# Designing an antibody Fv against an acyl carrier protein

The surface covered by this antibody Fv was a patch of loops and adjoining helices on an acyl carrier protein from Sneathiella, where acidic side chains lay beside nonpolar ones. All structures and binding effects described here were computed from modelled interfaces, and none was measured.

Target sequence: MDNKTSVLNAIQLLSNILECDPQSLSAEDTIETVAQWDSLNHMRLVLHLEEHLNTRLETEDAMTLFTIPAIAALLKKHSA

Starting design: VH: EVQLVESGGGLVQPGGSLRLSCAASGFTFSRYPISWVRQAPGKGLEWVSVILGDIYINYADSVKGRFTISRHNSKNTLYLQMNSLRAEDTAVYYCARRKAGSDVWGQGTTVTVSS VL: DIVMTQSPSFLSASVGDRVTITCRASQGIYSPVAWYQQKPGKAPKLLIYATSKLQSGVPSRFSGSGSGTEFTLTISSLQPEDFATYYCQQLSESLKYTFGQGTKLEIK

Computed backbone of the complex, before any changes:
């Protein structure tokens, strides 16, 4: 999975969790820049990623998913 | 109107403790990241700690193990418990929230650590 | 941890000048950069977030750009009220924040 594809996948996944337009998100977005991205929706994101990837995330990994690129990197890591 | 107001600063000896408070009004801060940021006299800004919800907490390496961030949601108040204080902790301490391009800082509270 | 290094530390310029302040990360970052303005005795004020997005109420003469390890703040036509200290700031993927050391802009 190339970097552009993983970013697009991260955007799609996050927009579904946040129930927002995926076109409103970009690679520069973080928990600080997106109004709908709060602590509750972040917990939903973590749970969804564990289900989607069929794996438990370590606490340290779950604590590093506060940016679009970080979500993309996780998706890329598990795409092989 | 959205406001953050810090309090609890003062003069304290090295090795002492102090608890800072940040009272929030005009927004529900418990769902968004809130930080403590400090500025030593004549120096730049230094991030200290952040809390998001009840469980997502992080600290700058310079304060880890000595400072504890916490919140009381029914009081809409953020705290910074500072233990084992050192002279280099002397600064103005701000609480701050940045969300979706919105930027809110308090006025700051001054902590002086001196013999 | 990532260190953000600003250059120059001091800048003297005239009204109407174009000025550029650079912030360099010690290693590549996945996170965008914010820019703050601080006047003496005041809390910092956000100018730019997400590397290039202008904060509401900030004059359009301010702009931001960059990627990887190098980020810039540009003031296209310096005004007297732009006399201040400027900080870059980065948020890591783990909710750790780092400020640059600051750039003091003085008006000639």
């Amino acid at each position: 999975m190339d970097n552009k594809t993983s970013v697009l996948n991260a955007i799609q996944l996050l927009s579904n969790i946040l129930e927002c337009d995926p076109q409103s998100l970009s690679a520069e977005d973080t928990i600080e820049t997106v109004a709908q991205w709060d602590s509750l929706n972040h917990m939903r994101l973590v749970l969804h990623l564990e289900e989607h990837l069929n794996t438990r995330l370590e606490t340290e990994d779950a604590m590093t998913l506060f940016t679009i690129p970080a979500i993309a990197a996780l998706l890329k890591k598990h795409s092989a | 109107e959205v406001q953050l107001v810090e309090s609890g600063g003062g003069l304290v000896q090295p090795g002492g403790s102090l608890r800072l408070s940040c009272a929030a009004s005009g927004f529900t801060f418990s769902r968004y990241p809130i930080s403590w940021v400090r500025q030593a006299p004549g120096k730049g800004l230094e991030w200290v700690s952040v809390i998001l919800g009840d469980i997502y907490i992080n600290y700058a390496d310079s304060v880890k193990g000595r400072f504890t961030i916490s919140r009381h949601n029914s009081k809409n108040t953020l705290y910074l418990q500072m233990n084992s204080l050192r002279a280099e902790d002397t600064a103005v301490y701000y609480c701050a929230r940045r969300k979706a391009g919105s930027d809110v800082w308090g006025q700051g509270t001054t902590v002086t650590v001196s013999s | 941890d990532i260190v953000m290094t600003q250059s120059p530390s001091f800048l003297s310029a005239s009204v109407g000048d174009r000025v550029t302040i650079t912030c360099r990360a010690s290693q590549g970052i996945y996170s965008p950069v914010a820019w703050y303005q601080q006047k003496p005795g005041k809390a910092p004020k956000l100018l730019i977030y997400a590397t290039s997005k202008l904060q509401s109420g900030v004059p359009s003469r301010f702009s931001g750009s960059g990627s990887g390890t190098e980020f810039t703040l540009t003031i296209s036509s310096l005004q007297p009220e732009d006399f201040a200290t400027y900080y870059c700031q980065q948020l890591s993927e783990s909710l750790k924040y780092t400020f640059g050391q600051g750039t003091k802009l003085e008006i000639k």

Residues are numbered sequentially along each chain. Binder residues are labelled heavy-chain or light-chain, and their contact partners belong to the target. In the starting model, heavy-chain Arg31 and Arg98 formed salt bridges with Asp38 and Glu32, respectively, while heavy-chain Leu52 and Tyr56 and light-chain Leu95 surrounded Phe66.

1. Changing heavy-chain Arg98 to Gly, light-chain Tyr30 to Phe and light-chain Pro32 to Gly was strongly disfavored by the calculation. The original residues had paired with Glu32, rested on Pro69, and packed against Glu28 and Thr30, respectively. The variant could not be placed reliably, perhaps because the glycines removed a charge and loosened two loops.

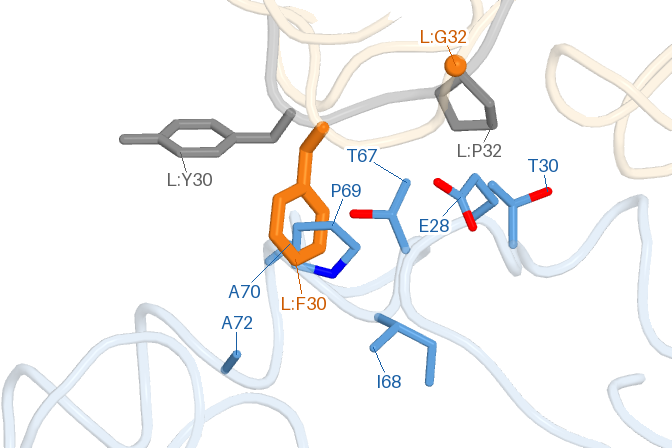
Light-chain Tyr30 to Phe and Pro32 to Gly, overlaid on the earlier pose near target Glu28, Thr30 and Pro69, with old side chains gray, new ones orange and target residues blue. These views use one predicted model apiece and draw its polar contacts as dashes; the text follows the consensus of the predictions, so the two can differ.

2. Light-chain Pro32 to Leu with light-chain Leu91 to Phe was also strongly disfavored. Both positions had packed against Thr30, so enlarging them together may have crowded that loop, although no dependable pose emerged to show this.

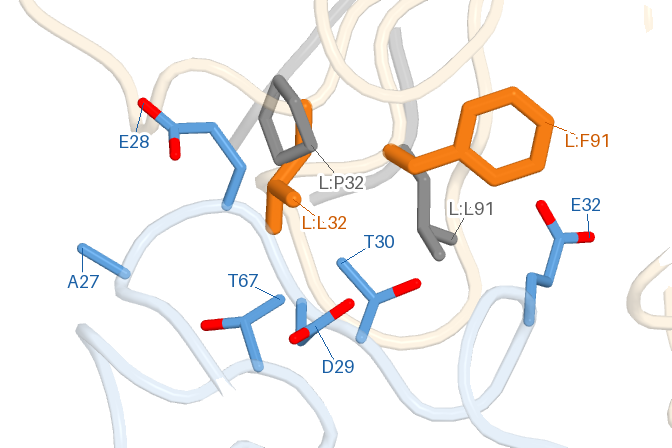
Light-chain Pro32 to Leu and Leu91 to Phe, overlaid on the earlier pose near target Glu28, Thr30 and Glu32.

3. The calculation disfavored heavy-chain Arg31 to His combined with heavy-chain Arg98 to His. The pose became uncertain. Histidine is shorter than arginine and mostly neutral, making it a poor substitute in the salt bridges to Asp38 and Glu32.

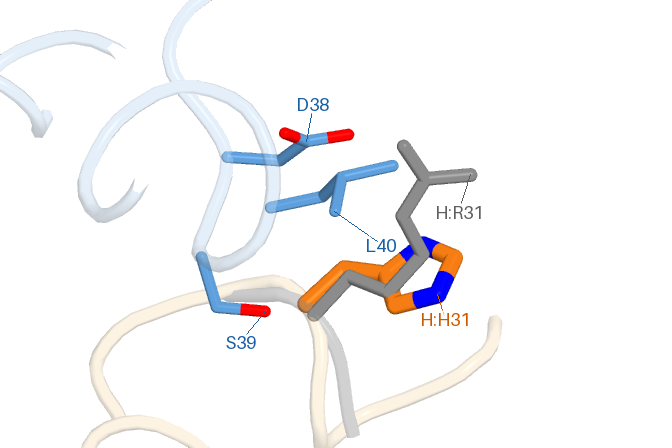
Heavy-chain Arg31 to His beside target Asp38, Ser39 and Leu40.

4. Heavy-chain Arg31 to Gln, heavy-chain Arg98 to Tyr and light-chain Tyr97 to Ile were heavily disfavored together. They removed both arginine charges and the hydroxyl available for hydrogen bonding to Glu32, and no reliable complex was obtained.

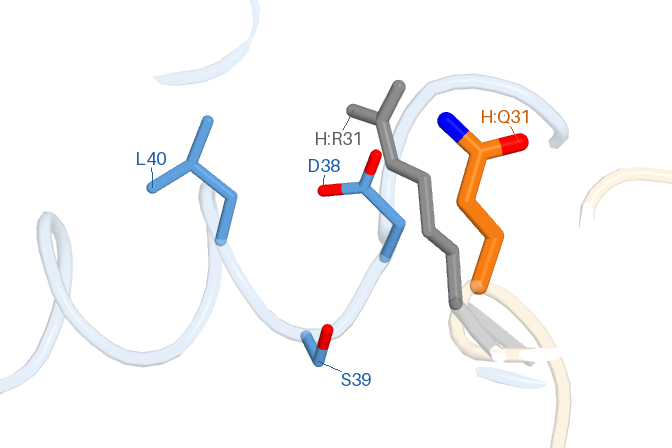
Heavy-chain Arg31 to Gln, overlaid on the earlier pose near target Asp38, Ser39 and Leu40.

5. Changing heavy-chain Gly53 to Arg, heavy-chain Arg98 to Tyr and light-chain Leu95 to Asp was strongly disfavored. The glycine had only grazed Ser39. The binding arrangement was unresolved, but losing the Glu32 salt bridge and putting a carboxylate where leucine had met Phe66 were both plausible costs.

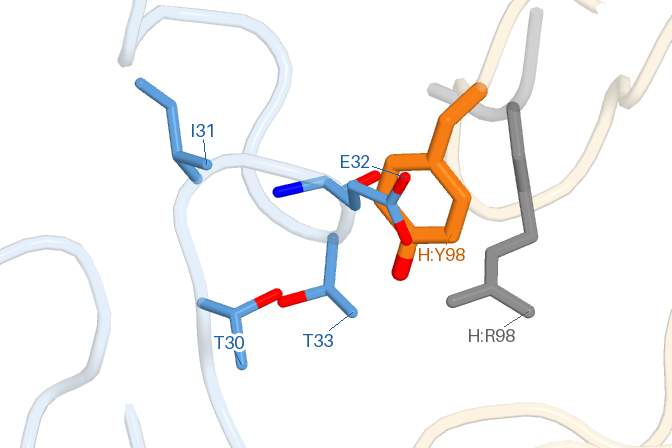
Heavy-chain Arg98 to Tyr, overlaid on the earlier pose near target Ile31 and Glu32.

6. Heavy-chain Leu52 to Phe with light-chain Leu91 to Phe was strongly favored and became the running best. The heavy-chain ring kept Ser39 and Phe66 and added Ile31 and Asp38. The light-chain ring kept Thr30 and exchanged Glu32 for Ile31 and Phe66. Heavy-chain Tyr56 also reached Thr59 and Ala62, while light-chain Glu93 lost a backbone hydrogen bond to Phe66. Fuller nonpolar packing probably outweighed that loss. Light-chain Phe91 had also appeared in trial 2, so that result could not be blamed on it alone.

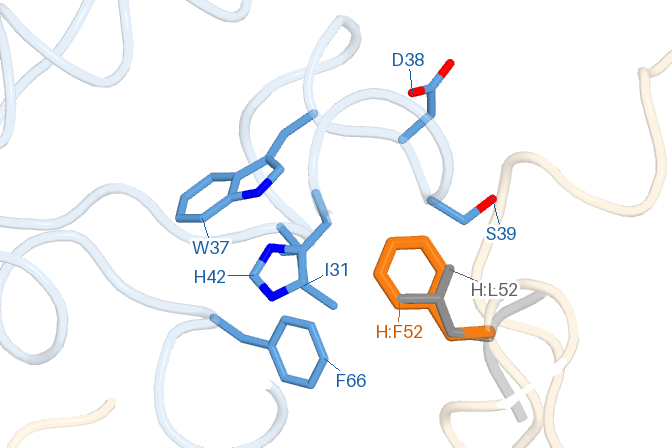
Heavy-chain Leu52 to Phe among target Ile31, Asp38, Ser39 and Phe66.

7. Heavy-chain Phe52 to Leu, heavy-chain Ala100 to Lys and light-chain Glu93 to Ser were strongly disfavored as a set. The leucine gave up Ile31 and Asp38, and heavy-chain Tyr56 lost His42, Thr59 and Ala62. The lysine packed against Thr33 instead of Ala35, and the serine restored the backbone bond to Phe66. The pattern suggested that aromatic packing mattered more than this bond.

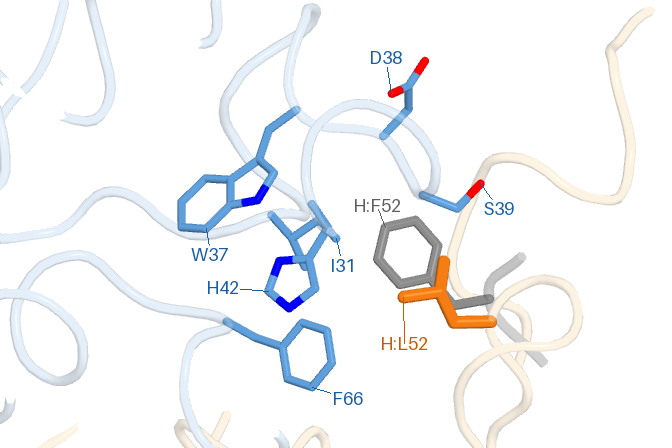
Heavy-chain Phe52 to Leu among target Ile31, Asp38, Ser39 and Phe66.

8. The calculation strongly disfavored heavy-chain Tyr56 to Phe, heavy-chain Arg98 to Trp and light-chain Leu95 to Val. No trustworthy pose remained. The changes removed the charge facing Glu32 and trimmed two side chains that had covered Met63 and Phe66.

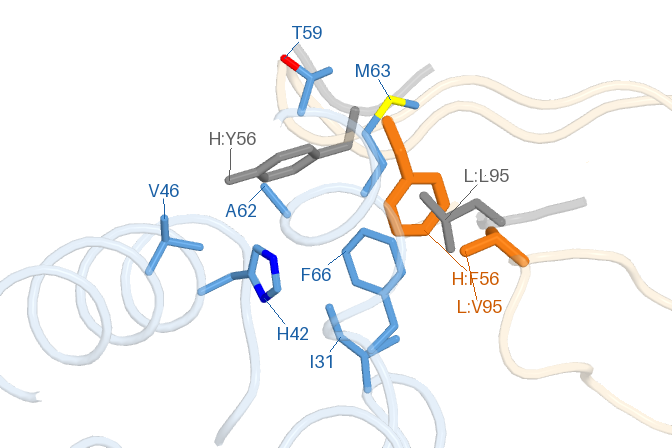
Heavy-chain Tyr56 to Phe and light-chain Leu95 to Val near target His42, Met63 and Phe66.

9. Heavy-chain Lys99 to Gln, light-chain Glu93 to Gly and light-chain Ser94 to Val were favored and carried forward. The lysine had hydrogen bonded to the backbone of Ile31, Val34 and Trp37, and the glutamate had packed on Thr64, yet all three new residues touched the target only lightly. Heavy-chain Ala100 and light-chain Pro32 and Ala50 gained Thr33, while the proline lost Thr30. The contacts did not clearly explain the improvement.

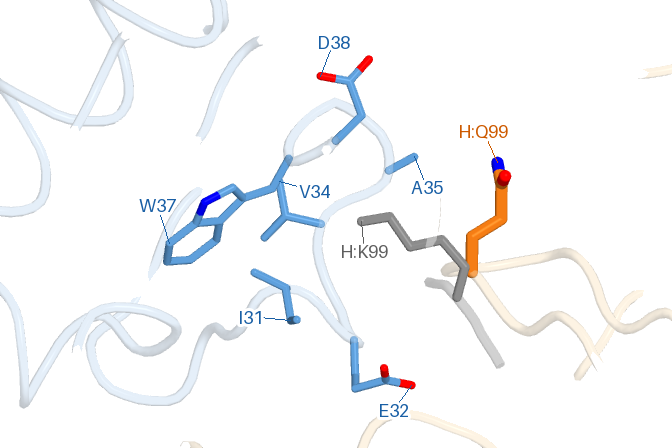
Heavy-chain Lys99 to Gln near target Ile31, Val34, Ala35 and Trp37.

10. Heavy-chain Pro33 to Glu with light-chain Leu95 to Thr was strongly disfavored. The model found no convincing placement. The proline had lain near Ile31 and Glu32, where another acid might be repelled, and threonine offered less nonpolar surface to Met63 and Phe66.

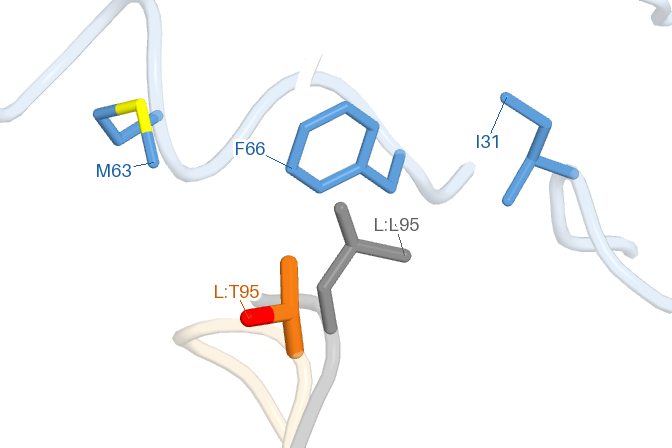
Light-chain Leu95 to Thr near target Ile31, Met63 and Phe66.

11. Changing heavy-chain Phe52 to Glu, light-chain Phe91 to Arg and light-chain Gly93 to Trp was heavily disfavored. Both rings packing on Ile31 gave way to charged groups, which are costly to bury, and a bulky residue replaced the glycine near Phe66. The pose was too uncertain to separate these effects.

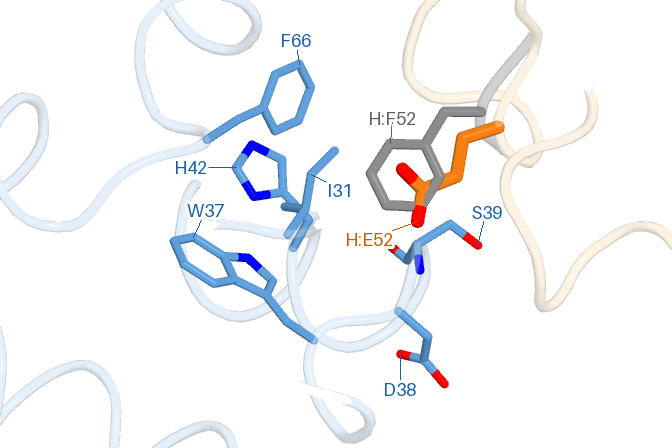
Heavy-chain Phe52 to Glu, overlaid on the earlier pose near target Ile31, Asp38 and Phe66.

12. Heavy-chain Tyr56 to Arg, heavy-chain Arg98 to Tyr and light-chain Ala50 to Glu were strongly disfavored. The original residues had provided broad packing around Met63, the Glu32 salt bridge and a contact with Thr33. Any of these changes could have contributed to the absence of a reliable pose.

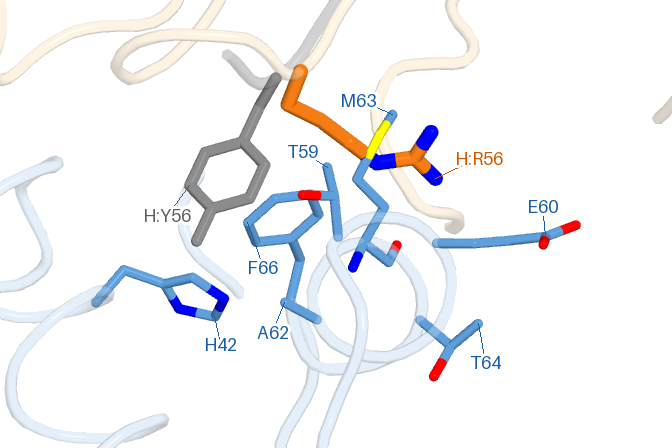
Heavy-chain Tyr56 to Arg, overlaid on the earlier pose near target His42, Met63 and Phe66.

13. The calculation strongly disfavored heavy-chain Tyr56 to Phe with light-chain Gly93 to Leu and Val94 to Phe. The heavy-chain ring retained Met63 and Phe66 but lost His42, Met43, Thr59 and Ala62. The leucine reached Thr64, and the light-chain ring met Glu60, Met63 and Thr64, but light-chain Pro32 and Ala50 left Thr33. The added bulk or the missing hydroxyl may have shifted the binder.

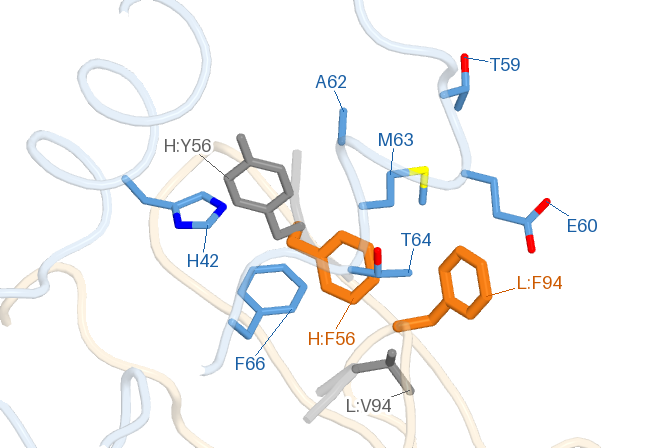
Heavy-chain Tyr56 to Phe and light-chain Val94 to Phe near target His42, Glu60, Met63 and Thr64.

14. Heavy-chain Ile55 to Tyr, heavy-chain Tyr56 to Trp and light-chain Ser31 to Asn were disfavored. The new tyrosine met Met43 instead of Thr59, and the tryptophan gained Ser39 but lost Thr59 and Ala62. The asparagine only brushed Thr67. The larger rings apparently covered the helix around Ala62 less well.

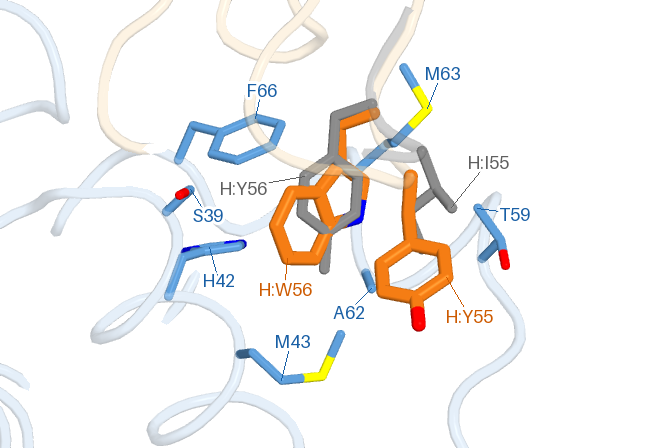
Heavy-chain Tyr56 to Trp and Ile55 to Tyr near target Ser39, Met43, Thr59 and Ala62.

15. Heavy-chain Ser30 to Trp, light-chain Ser31 to Thr and light-chain Gln55 to Ala were favored, giving a new running best. Their own contacts scarcely differed: the tryptophan kept a backbone hydrogen bond to Ser39, the threonine still grazed Thr30 and Thr67, and the alanine, like the glutamine, made no steady contact. The benefit may have been indirect, since heavy-chain Arg98 added packing and a hydrogen bond to the Glu32 backbone, and light-chain Pro32 gained Glu28.

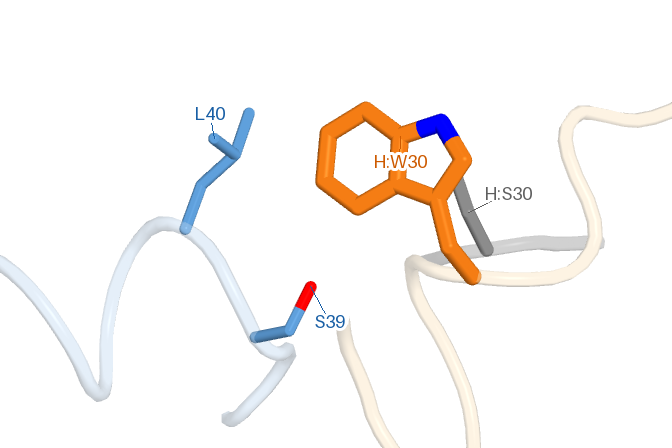
Heavy-chain Ser30 to Trp beside target Ser39 and Leu40.

16. Heavy-chain Pro33 to Val, heavy-chain Arg98 to Gln and light-chain Tyr49 to Phe were disfavored by the calculation. The valine gained packing on Ile31, but the glutamine lost the salt bridge, hydrogen bond and packing at Glu32, and the phenylalanine made only faint contact with Thr33. The weakened hold on this loop was a likely cause.

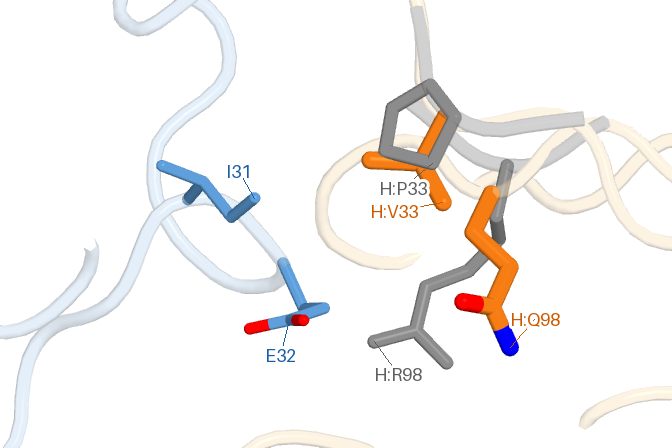
Heavy-chain Arg98 to Gln and Pro33 to Val beside target Ile31 and Glu32.

The best design overall came from trial 15 and combined the changes of trials 6, 9 and 15. It was strongly favored over the start, and its interface was predicted with confidence.

Final design: VH: EVQLVESGGGLVQPGGSLRLSCAASGFTFWRYPISWVRQAPGKGLEWVSVIFGDIYINYADSVKGRFTISRHNSKNTLYLQMNSLRAEDTAVYYCARRQAGSDVWGQGTTVTVSS VL: DIVMTQSPSFLSASVGDRVTITCRASQGIYTPVAWYQQKPGKAPKLLIYATSKLASGVPSRFSGSGSGTEFTLTISSLQPEDFATYYCQQFSGVLKYTFGQGTKLEIK

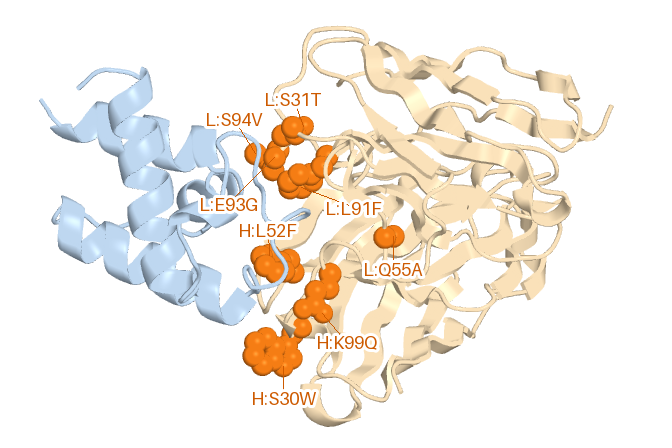
The whole final complex, with the target pale blue, the binder pale orange and side chains that differ from the start as orange spheres.

The predictions favored a binder with nonpolar packing around target Ile31, Met63 and Phe66. Phenylalanines at heavy-chain 52 and light-chain 91 supplied it, together with light-chain Leu95 and heavy-chain Tyr56, which spanned His42 to Phe66. The target's acids were best met by heavy-chain Arg31 at Asp38, and by heavy-chain Arg98 and light-chain Tyr97 at Glu32. Every variant lacking heavy-chain Arg98 was disfavored, although, as with all these positions, it was never changed alone. The calculations argued against removing those arginines, placing charges in the nonpolar cluster, shortening light-chain Leu95, replacing heavy-chain Tyr56, or putting bulky side chains at light-chain 93 and 94.